User: The target is a DUF3592 domain-containing protein from Chitinophagaceae.

Target sequence: MQDKAINKYIKYILFGGILLGITYMFFTGRIMSEKLKEKGVYKLGIISDIRNGKNGALHTCNYIYHGESFTTKFTAAGLGLQKGNLIFINFLPSDPKVCNPLYEIKVPPCLTIESSPEEGWKKLPPDTCR

Starting nanobody, numbered sequentially: QVQLQESGGGLVQAGGSLRLSCAVSGSISRIFEVGWYRQAPGKQREFVASINSSSFIIYRDSVKGRFTISRDNAKNTVYLQMNSLKPEDTAVYYCNAERDNGYNPFSSTKYWGQGTQVTVSS

Predicted structure:
């Protein structure tokens, strides 16, 4: 009888812990996404490595902020990206490792890595290439 | 543990050349990028050039065309050939290696050398 009651408490504690963990991850993810939208800047990053795998290609992208080089990696299939191609990176100036590689947004063809302002864009630049 | 040893710094007149070397030793199997940074007195350390494991090279804009990074895999050494040197290039040059952690390929560790002084007189 006591063993059945103890097992019930253990199940409730484990279930409650899982729910708290899921809730915590959901709210922290939303907070970070809102920080990127509100305080993030955009710069151009350059694809420096692509390694093919069974679940898509692992892309490595480098971007520079305040003289420091940062890397981010993402797995995607069917992008047609090559080493040397540019993508937009949205990142926090206060912690540039917190970033979102925007590999599905077309980079206007006249932009180069030098086109990014030192502090980055506050909003994605318009396509004014001709 | 990764050890980096820079050499080749010195005093040179403007317009001159120097070749820096970075010998990499220790647990080097997962190093995916080796590069050079520099720091002038009173300034932040800044990126200069890098070469990754697939031989992709990135240069800081101000050194493109003057500096060339290269690698000798047999010697585990990365070089920075610096030509057309300017007084603005005066700094301590640091070698940097980035190694992935194996368990988590999205996590990495940066290792730094002790630096080598480059002084360009006008």
């Amino acid at each position: 009888m006591q063993d059945k009651a103890i097992n019930k408490y253990i199940k409730y504690i484990l279930f409650g812990g899982i729910l708290l963990g899921i809730t915590y991850m959901f709210f922290t993810g939303r907070i970070m996404s809102e920080k990127l939208k509100e305080k993030g800047v955009y710069k151009l990053g350059i694809i420096s490595d692509i390694r093919n795998g069974k679940n898509g290609a692992l892309h490595t992208c480098n971007y520079i902020y305040h003289g420091e080089s940062f890397t981010t990696k993402f797995t995607a299939a069917g992008l047609g990206l090559q080493k040397g191609n540019l993508i937009f990176i949205n990142f926090l100036p206060s912690d540039p490792k917190v970033c979102n590689p925007l590999y599905e947004i077309k980079v206007p063809p006249c932009l180069t890595i030098e086109s990014s302002p030192e502090e980055g864009w506050k909003k994605l630049p318009p396509d004014t290439c001709r | 543990q990764v050890q980096l040893q820079e050499s080749g710094g010195g005093l040179v007149q403007a317009g001159g050349s120097l070749r820096l070397s970075c010998a990499v030793s220790g647990s080097i199997s997962r190093i995916f990028e080796v590069g050079w940074y520099r720091q002038a007195p009173g300034k932040q350390r800044e990126f200069v050039a890098s070469i990754n494991s697939s031989s992709f090279i990135i240069y800081r804009d101000s050194v493109k065309g003057r500096f060339t990074i290269s690698r000798d895999n047999a010697k585990n050494t990365v070089y920075l050939q610096m030509n057309s040197l300017k007084p603005e290039d005066t700094a301590v040059y640091y070698c940097n290696a980035e190694r992935d952690n194996g368990y988590n390929p999205f996590s990495s560790t940066k290792y730094w050398g002790q630096g080598t002084q480059v002084t360009v007189s006008s």

Model: All structures and binding changes here are computed predictions, not measurements.

User: What does the step of nanobody isoleucine 58 to phenylalanine and proline 105 to histidine do?

Model: Ile58 in CDR2 rests against target Asn62, and Pro105 in CDR3 makes a backbone hydrogen bond to target Lys73. Computed binding drops sharply. No reliable complex emerges, possibly because the rings crowd the interface.

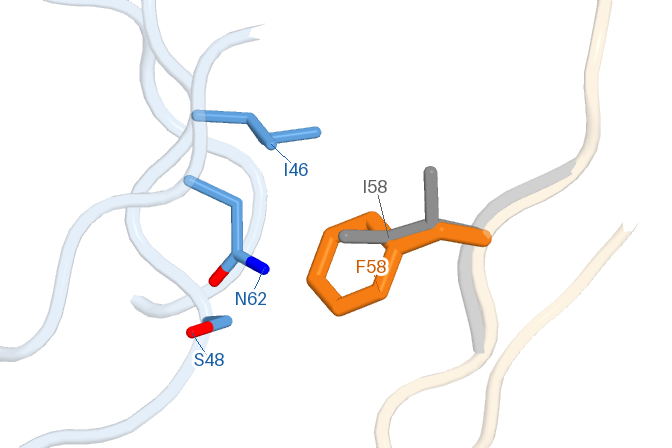
Isoleucine 58 to phenylalanine, overlaid on the parent complex near target Asn62, with the old side chain gray, the new orange and the target blue. Dashes in these pictures mark polar contacts in a single prediction; the discussion ignores those that don't recur across predictions.

User: What about phenylalanine 32 to aspartate, phenylalanine 56 to serine and phenylalanine 106 to tryptophan?

Model: Phe32 in CDR1 grazes target Lys73, Phe56 covers target Ile46, Ser48, Lys83 and Gly84, and Phe106 meets target Leu58 and Lys73. The step is predicted to be strongly deleterious. Placement becomes uncertain; losing Phe56's broad nonpolar face may contribute.

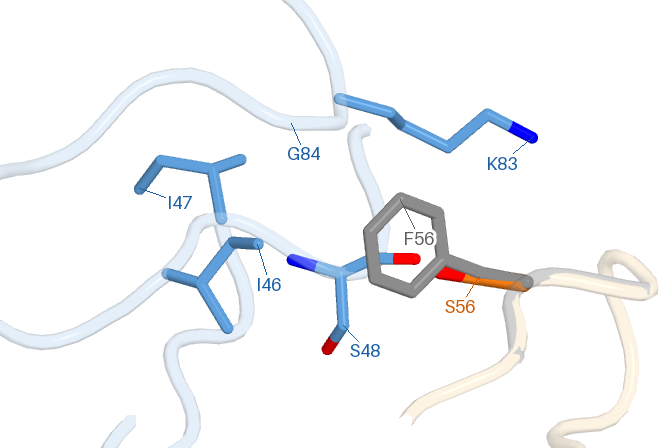
Phenylalanine 56 to serine, overlaid near target Ile46 and Lys83.

User: And glutamate 33 to tyrosine with lysine 110 to arginine?

Model: Glu33 hydrogen-bonds to target Asn62. Lys110 in CDR3 forms a salt bridge with target Glu68 and a hydrogen bond to the backbone of target Ser69. The pair is expected to hurt badly, leaving no dependable arrangement. Arginine keeps the charge, so both residues' added bulk may matter.

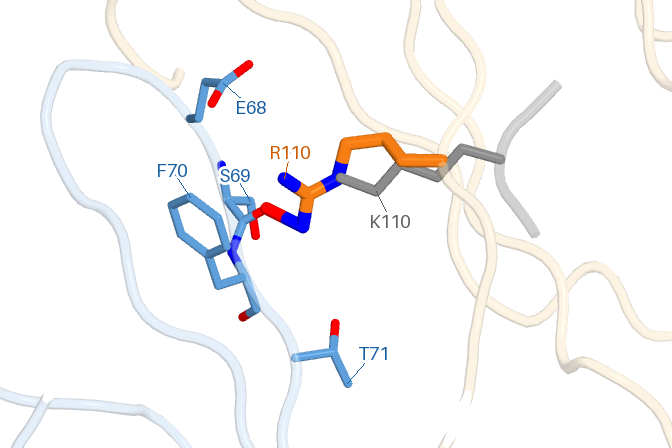
Lysine 110 to arginine, beside target Glu68 and Ser69.

User: How about glutamate 33 to glutamine, arginine 99 to lysine and proline 105 to glutamate?

Model: Glu33 and Pro105 bond to target Asn62 and Lys73 respectively, while Arg99 has no lasting contact. Computed binding goes up, making this the parent sequence. Gln33 keeps its bond, Glu105 only brushes the target, and nanobody Asp100 gains a salt bridge with target Lys73, a plausible source of the gain.

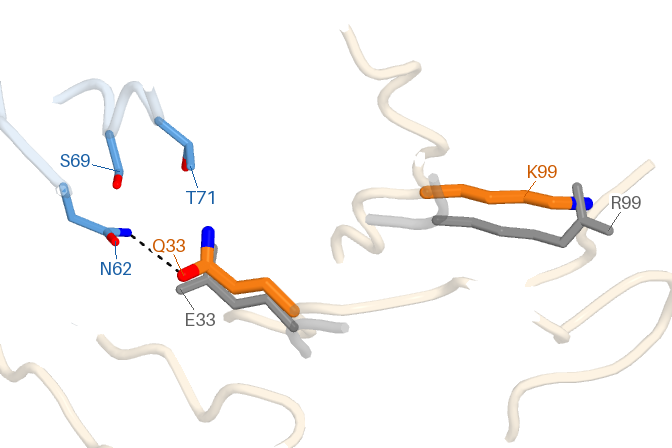
Glutamate 33 to glutamine and arginine 99 to lysine, with target Asn62 and Thr71.

User: What of isoleucine 28 to leucine, isoleucine 31 to valine and serine 53 to threonine?

Model: Neither CDR1 isoleucine steadily touches the target; Ser53 hydrogen-bonds to target Arg51. These edits are predicted to be beneficial and join the parent sequence. Thr53 preserves the bond, and nanobody Ser54 adds one to the backbone of target Ser48, perhaps because CDR2 settles differently.

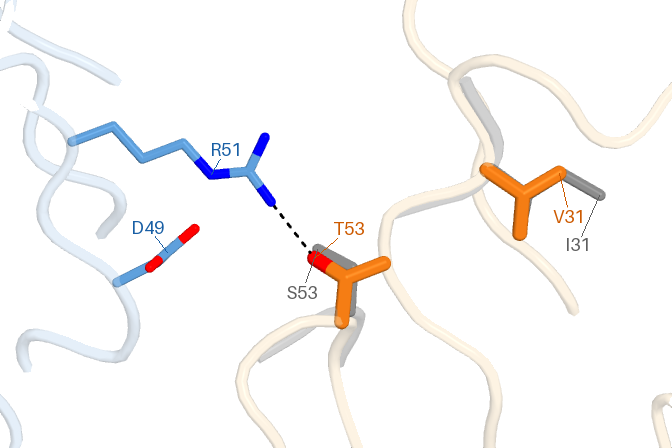
Serine 53 to threonine and isoleucine 31 to valine, with target Asp49 and Arg51.

User: And phenylalanine 32 to glutamate with isoleucine 58 to tryptophan?

Model: Phe32 now leans on target Thr71, and Ile58 on target Ile46 and Asn62. The result is computed to be highly unfavorable. Glu32 loses contact, while Trp58 reaches target Ile46, Ile64 and Ile113. Despite new contacts at target Glu114, nanobody Gln33 loses its bond to target Asn62 and Ser54 its bond to target Ser48, suggesting that the large ring shifts the binder.

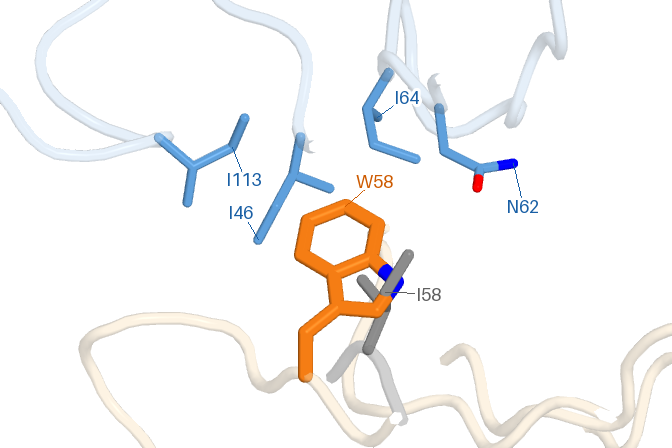
Isoleucine 58 to tryptophan, among target Ile46, Asn62, Ile64 and Ile113.

User: What happens with serine 54 to glycine and glutamate 105 to isoleucine?

Model: Ser54 hydrogen-bonds to target Ser48, Asp49 and Lys83; Glu105 skims target Leu58 and Lys73. Computed binding goes down. Ile105 settles against Leu58 and bonds to Lys73 through its backbone, but Gly54 has no hydroxyl, and its lost bonds probably outweigh that.

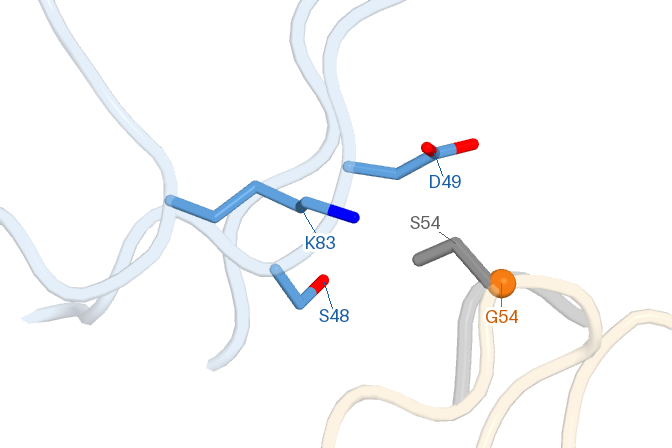
Serine 54 to glycine, near target Ser48, Asp49 and Lys83.

User: And serine 54 to arginine with phenylalanine 56 to glutamine?

Model: Both CDR2 residues contact target Ser48 and Lys83. The step is predicted to destabilize the complex severely. The binder finds no clear position; arginine may repel Lys83, and glutamine is a poor substitute for an aromatic face.

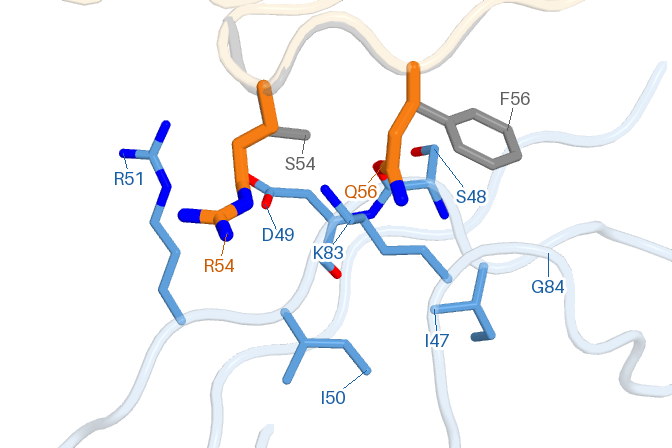
Serine 54 to arginine and phenylalanine 56 to glutamine, overlaid near target Ser48 and Lys83.

User: How do phenylalanine 32 to leucine and serine 54 to aspartate fare?

Model: Phe32 lies against target Thr71, and Ser54 bonds to target Ser48, Asp49 and Lys83. The edits are expected to help and enter the parent sequence. Asp54 forms a salt bridge with Lys83, which may offset its closeness to the negative Asp49. Leu32 touches only lightly, while nanobody Gln33 leaves target Asn62 and, along with nanobody Glu98, hydrogen-bonds to Thr71.

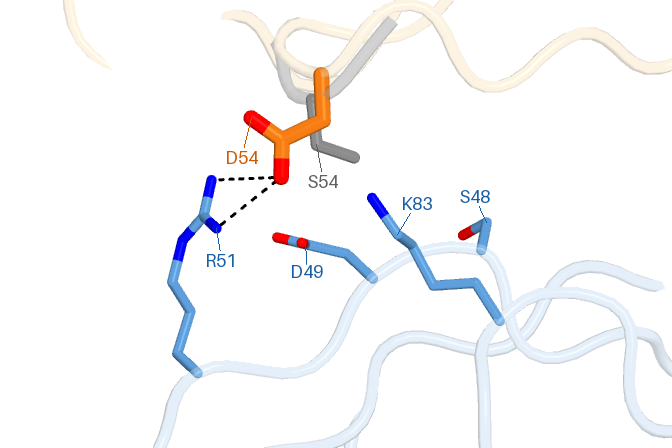
Serine 54 to aspartate, near target Asp49 and Lys83.

User: What about leucine 32 to phenylalanine with tyrosine 103 to leucine?

Model: Leu32 brushes target Thr71 and Lys73; Tyr103 in CDR3 has no stable contact. Computed binding falls steeply. Phe32 returns to Thr71, nanobody Gln33 switches back to target Asn62, and nanobody Phe106 trades target Thr71 and Thr72 for Leu58. Earlier parents tolerated Phe32, so Tyr103 may support the loop's shape.

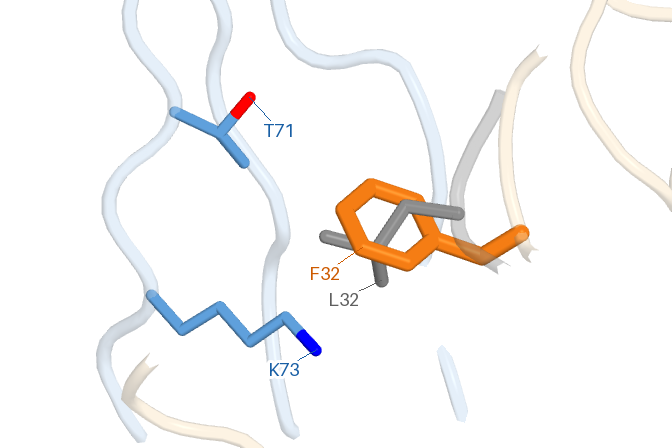
Leucine 32 to phenylalanine, beside target Thr71 and Lys73.

User: And leucine 32 to aspartate, aspartate 54 to glutamate and tyrosine 59 to isoleucine?

Model: Leu32 skims target Thr71 and Lys73, Asp54 pairs with target Lys83, and Tyr59 grazes target Glu114. This is computed to be unfavorable. No replacement keeps steady contact, and nanobody Phe106 leaves target Thr71 and Thr72. A new salt bridge from nanobody Arg60 to Glu114 apparently cannot compensate.

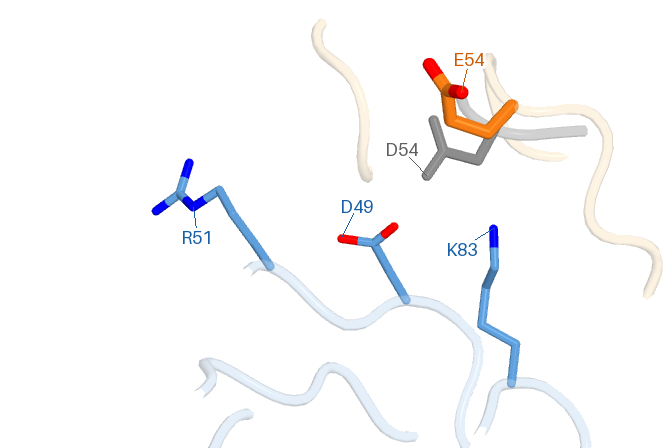
Aspartate 54 to glutamate, near target Asp49 and Lys83.

User: What of isoleucine 58 to leucine, tyrosine 59 to lysine and lysine 110 to asparagine?

Model: Ile58 contacts target Ile46 and Asn62, Tyr59 grazes target Glu114, and Lys110 holds target Glu68 and Ser69. The step is predicted to be very deleterious. No trustworthy complex forms, perhaps partly because short, neutral asparagine cannot make the salt bridge.

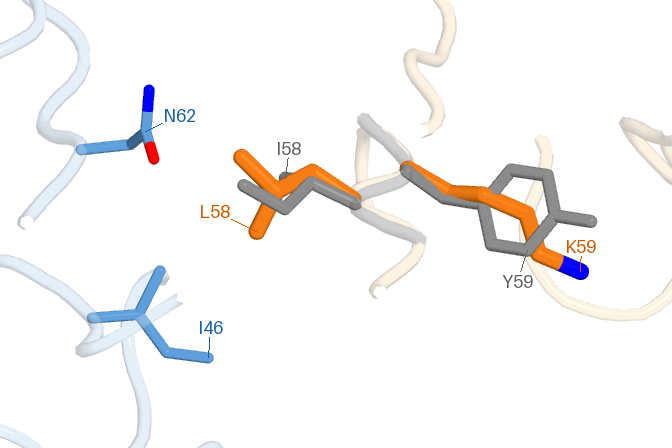
Isoleucine 58 to leucine and tyrosine 59 to lysine, overlaid near target Ile46 and Asn62.

User: And isoleucine 58 to leucine, aspartate 100 to serine and phenylalanine 106 to tyrosine?

Model: Ile58 meets target Ile46 and Asn62, Asp100 pairs with target Lys73, and Phe106 lies along target Thr71, Thr72 and Lys73. Computed binding plunges, and the arrangement is unresolved. Serine removes the charge facing Lys73, though either subtler edit could also matter.

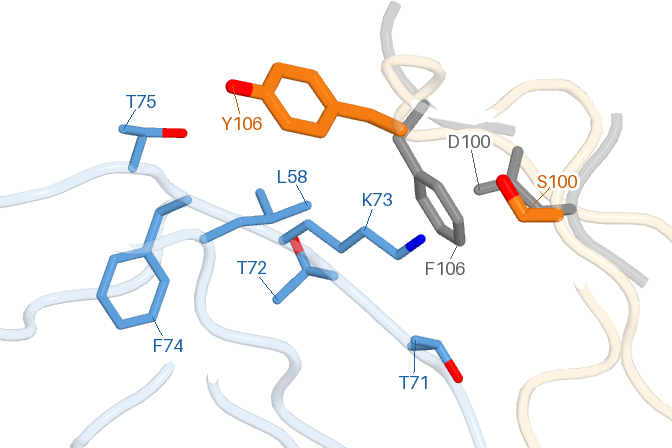
Phenylalanine 106 to tyrosine and aspartate 100 to serine, near target Thr71 and Lys73.

User: How about aspartate 54 to tyrosine with lysine 110 to proline?

Model: These form salt bridges with target Lys83 and Glu68 respectively. The edits are expected to hurt greatly. Placement is unreliable, plausibly because both charges vanish and proline constrains the backbone.

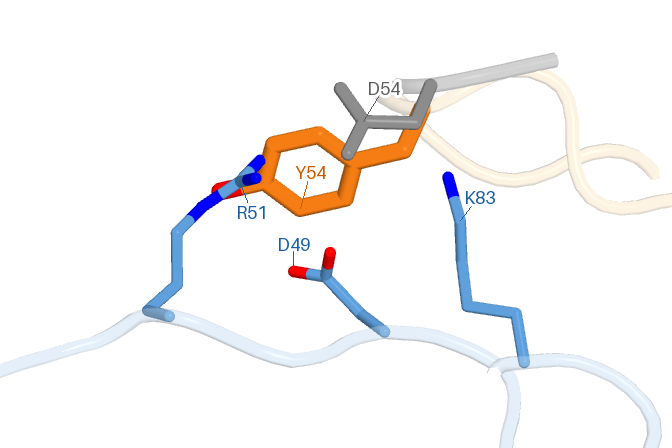
Aspartate 54 to tyrosine, overlaid near target Asp49 and Lys83.

User: What about asparagine 52 to serine, aspartate 100 to serine and phenylalanine 106 to leucine?

Model: Asn52 hydrogen-bonds to the backbone of target Ser48, while Asp100 and Phe106 both engage target Lys73. The outcome is computed to be strongly unfavorable. No convincing fit appears; the smaller side chains may fall short of their partners.

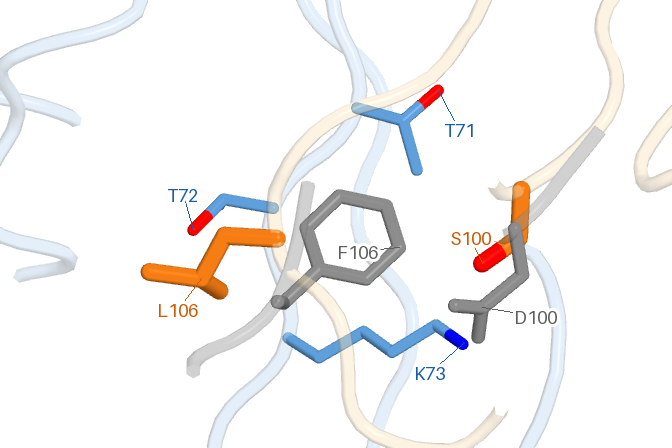
Phenylalanine 106 to leucine and aspartate 100 to serine, near target Thr71, Thr72 and Lys73.

User: And asparagine 52 to tyrosine, aspartate 54 to glutamate and glutamate 98 to tyrosine?

Model: They bond to target Ser48, Lys83 and Thr71 respectively. The step is predicted to destabilize the complex greatly. The interface is left undefined, possibly because tyrosines are too bulky for these polar sites.

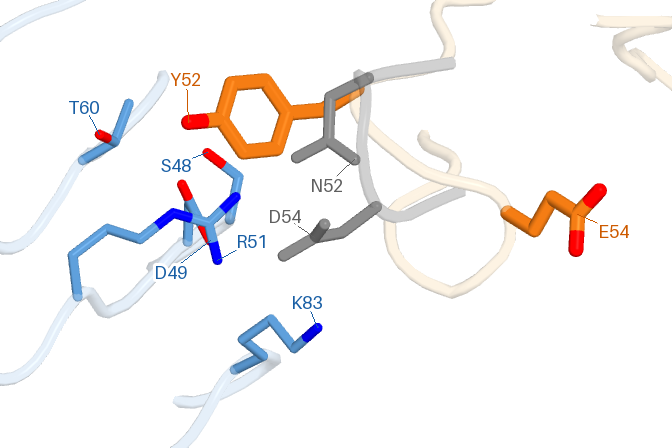
Asparagine 52 to tyrosine and aspartate 54 to glutamate, overlaid near target Ser48 and Lys83.

User: What does threonine 53 to arginine with lysine 110 to arginine do?

Model: Thr53 now only brushes target Arg51, and Lys110 holds target Glu68 and Ser69. Computed binding goes far down, with no credible placement. Arg53 may repel Arg51, and Arg110 may fit poorly, but their effects cannot be separated.

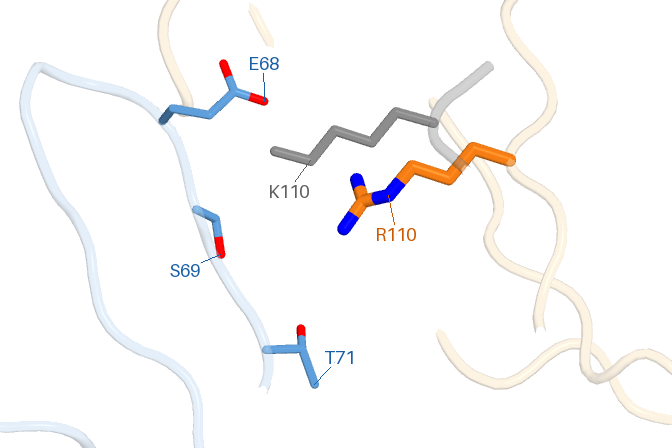
Lysine 110 to arginine, near target Glu68, Ser69 and Thr71.

User: Which design is best overall, and what does this target want?

Model: The best is the parent sequence carrying Leu28, Val31, Leu32, Gln33, Thr53, Asp54, Lys99 and Glu105. It is predicted to bind far better than the start, with a confidently modelled interface.

Final sequence: QVQLQESGGGLVQAGGSLRLSCAVSGSLSRVLQVGWYRQAPGKQREFVASINTDSFIIYRDSVKGRFTISRDNAKNTVYLQMNSLKPEDTAVYYCNAEKDNGYNEFSSTKYWGQGTQVTVSS

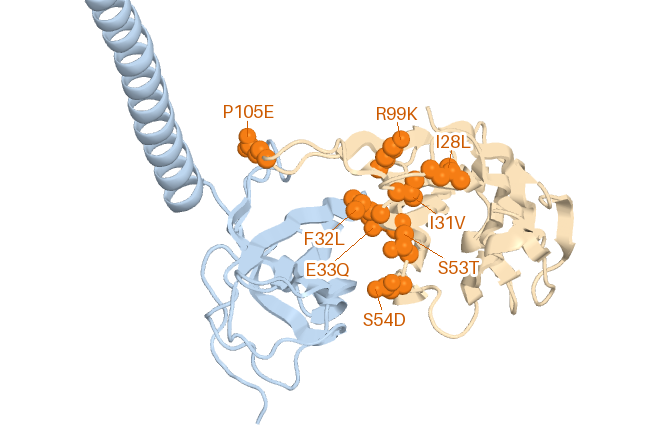
The final complex, with the target pale blue, the binder pale orange and changed side chains as orange spheres.

Edits always came in groups, so individual roles are inferred. The predictions favor complementary charges: nanobody Asp54, Asp100 and Lys110 facing target Lys83, Lys73 and Glu68. They favor nonpolar cover from nanobody Phe56 and Ile58 around target Ile46, and from nanobody Phe106 along target Thr71 to Lys73.

Polar nanobody residues supply hydrogen bonds: Gln33 and Glu98 to target Thr71, and Asn52 to the backbone of target Ser48. In the unedited framework, Tyr37 bonds to target Ser69, and Phe47 rests on target Ile64 and Ser69.

The predictions argue against aromatic bulk at nanobody position 58, polar replacements for Phe56, acidic residues at 32, arginine at 53 or 54, and replacing Asp100, Phe106 or Lys110, even with close relatives.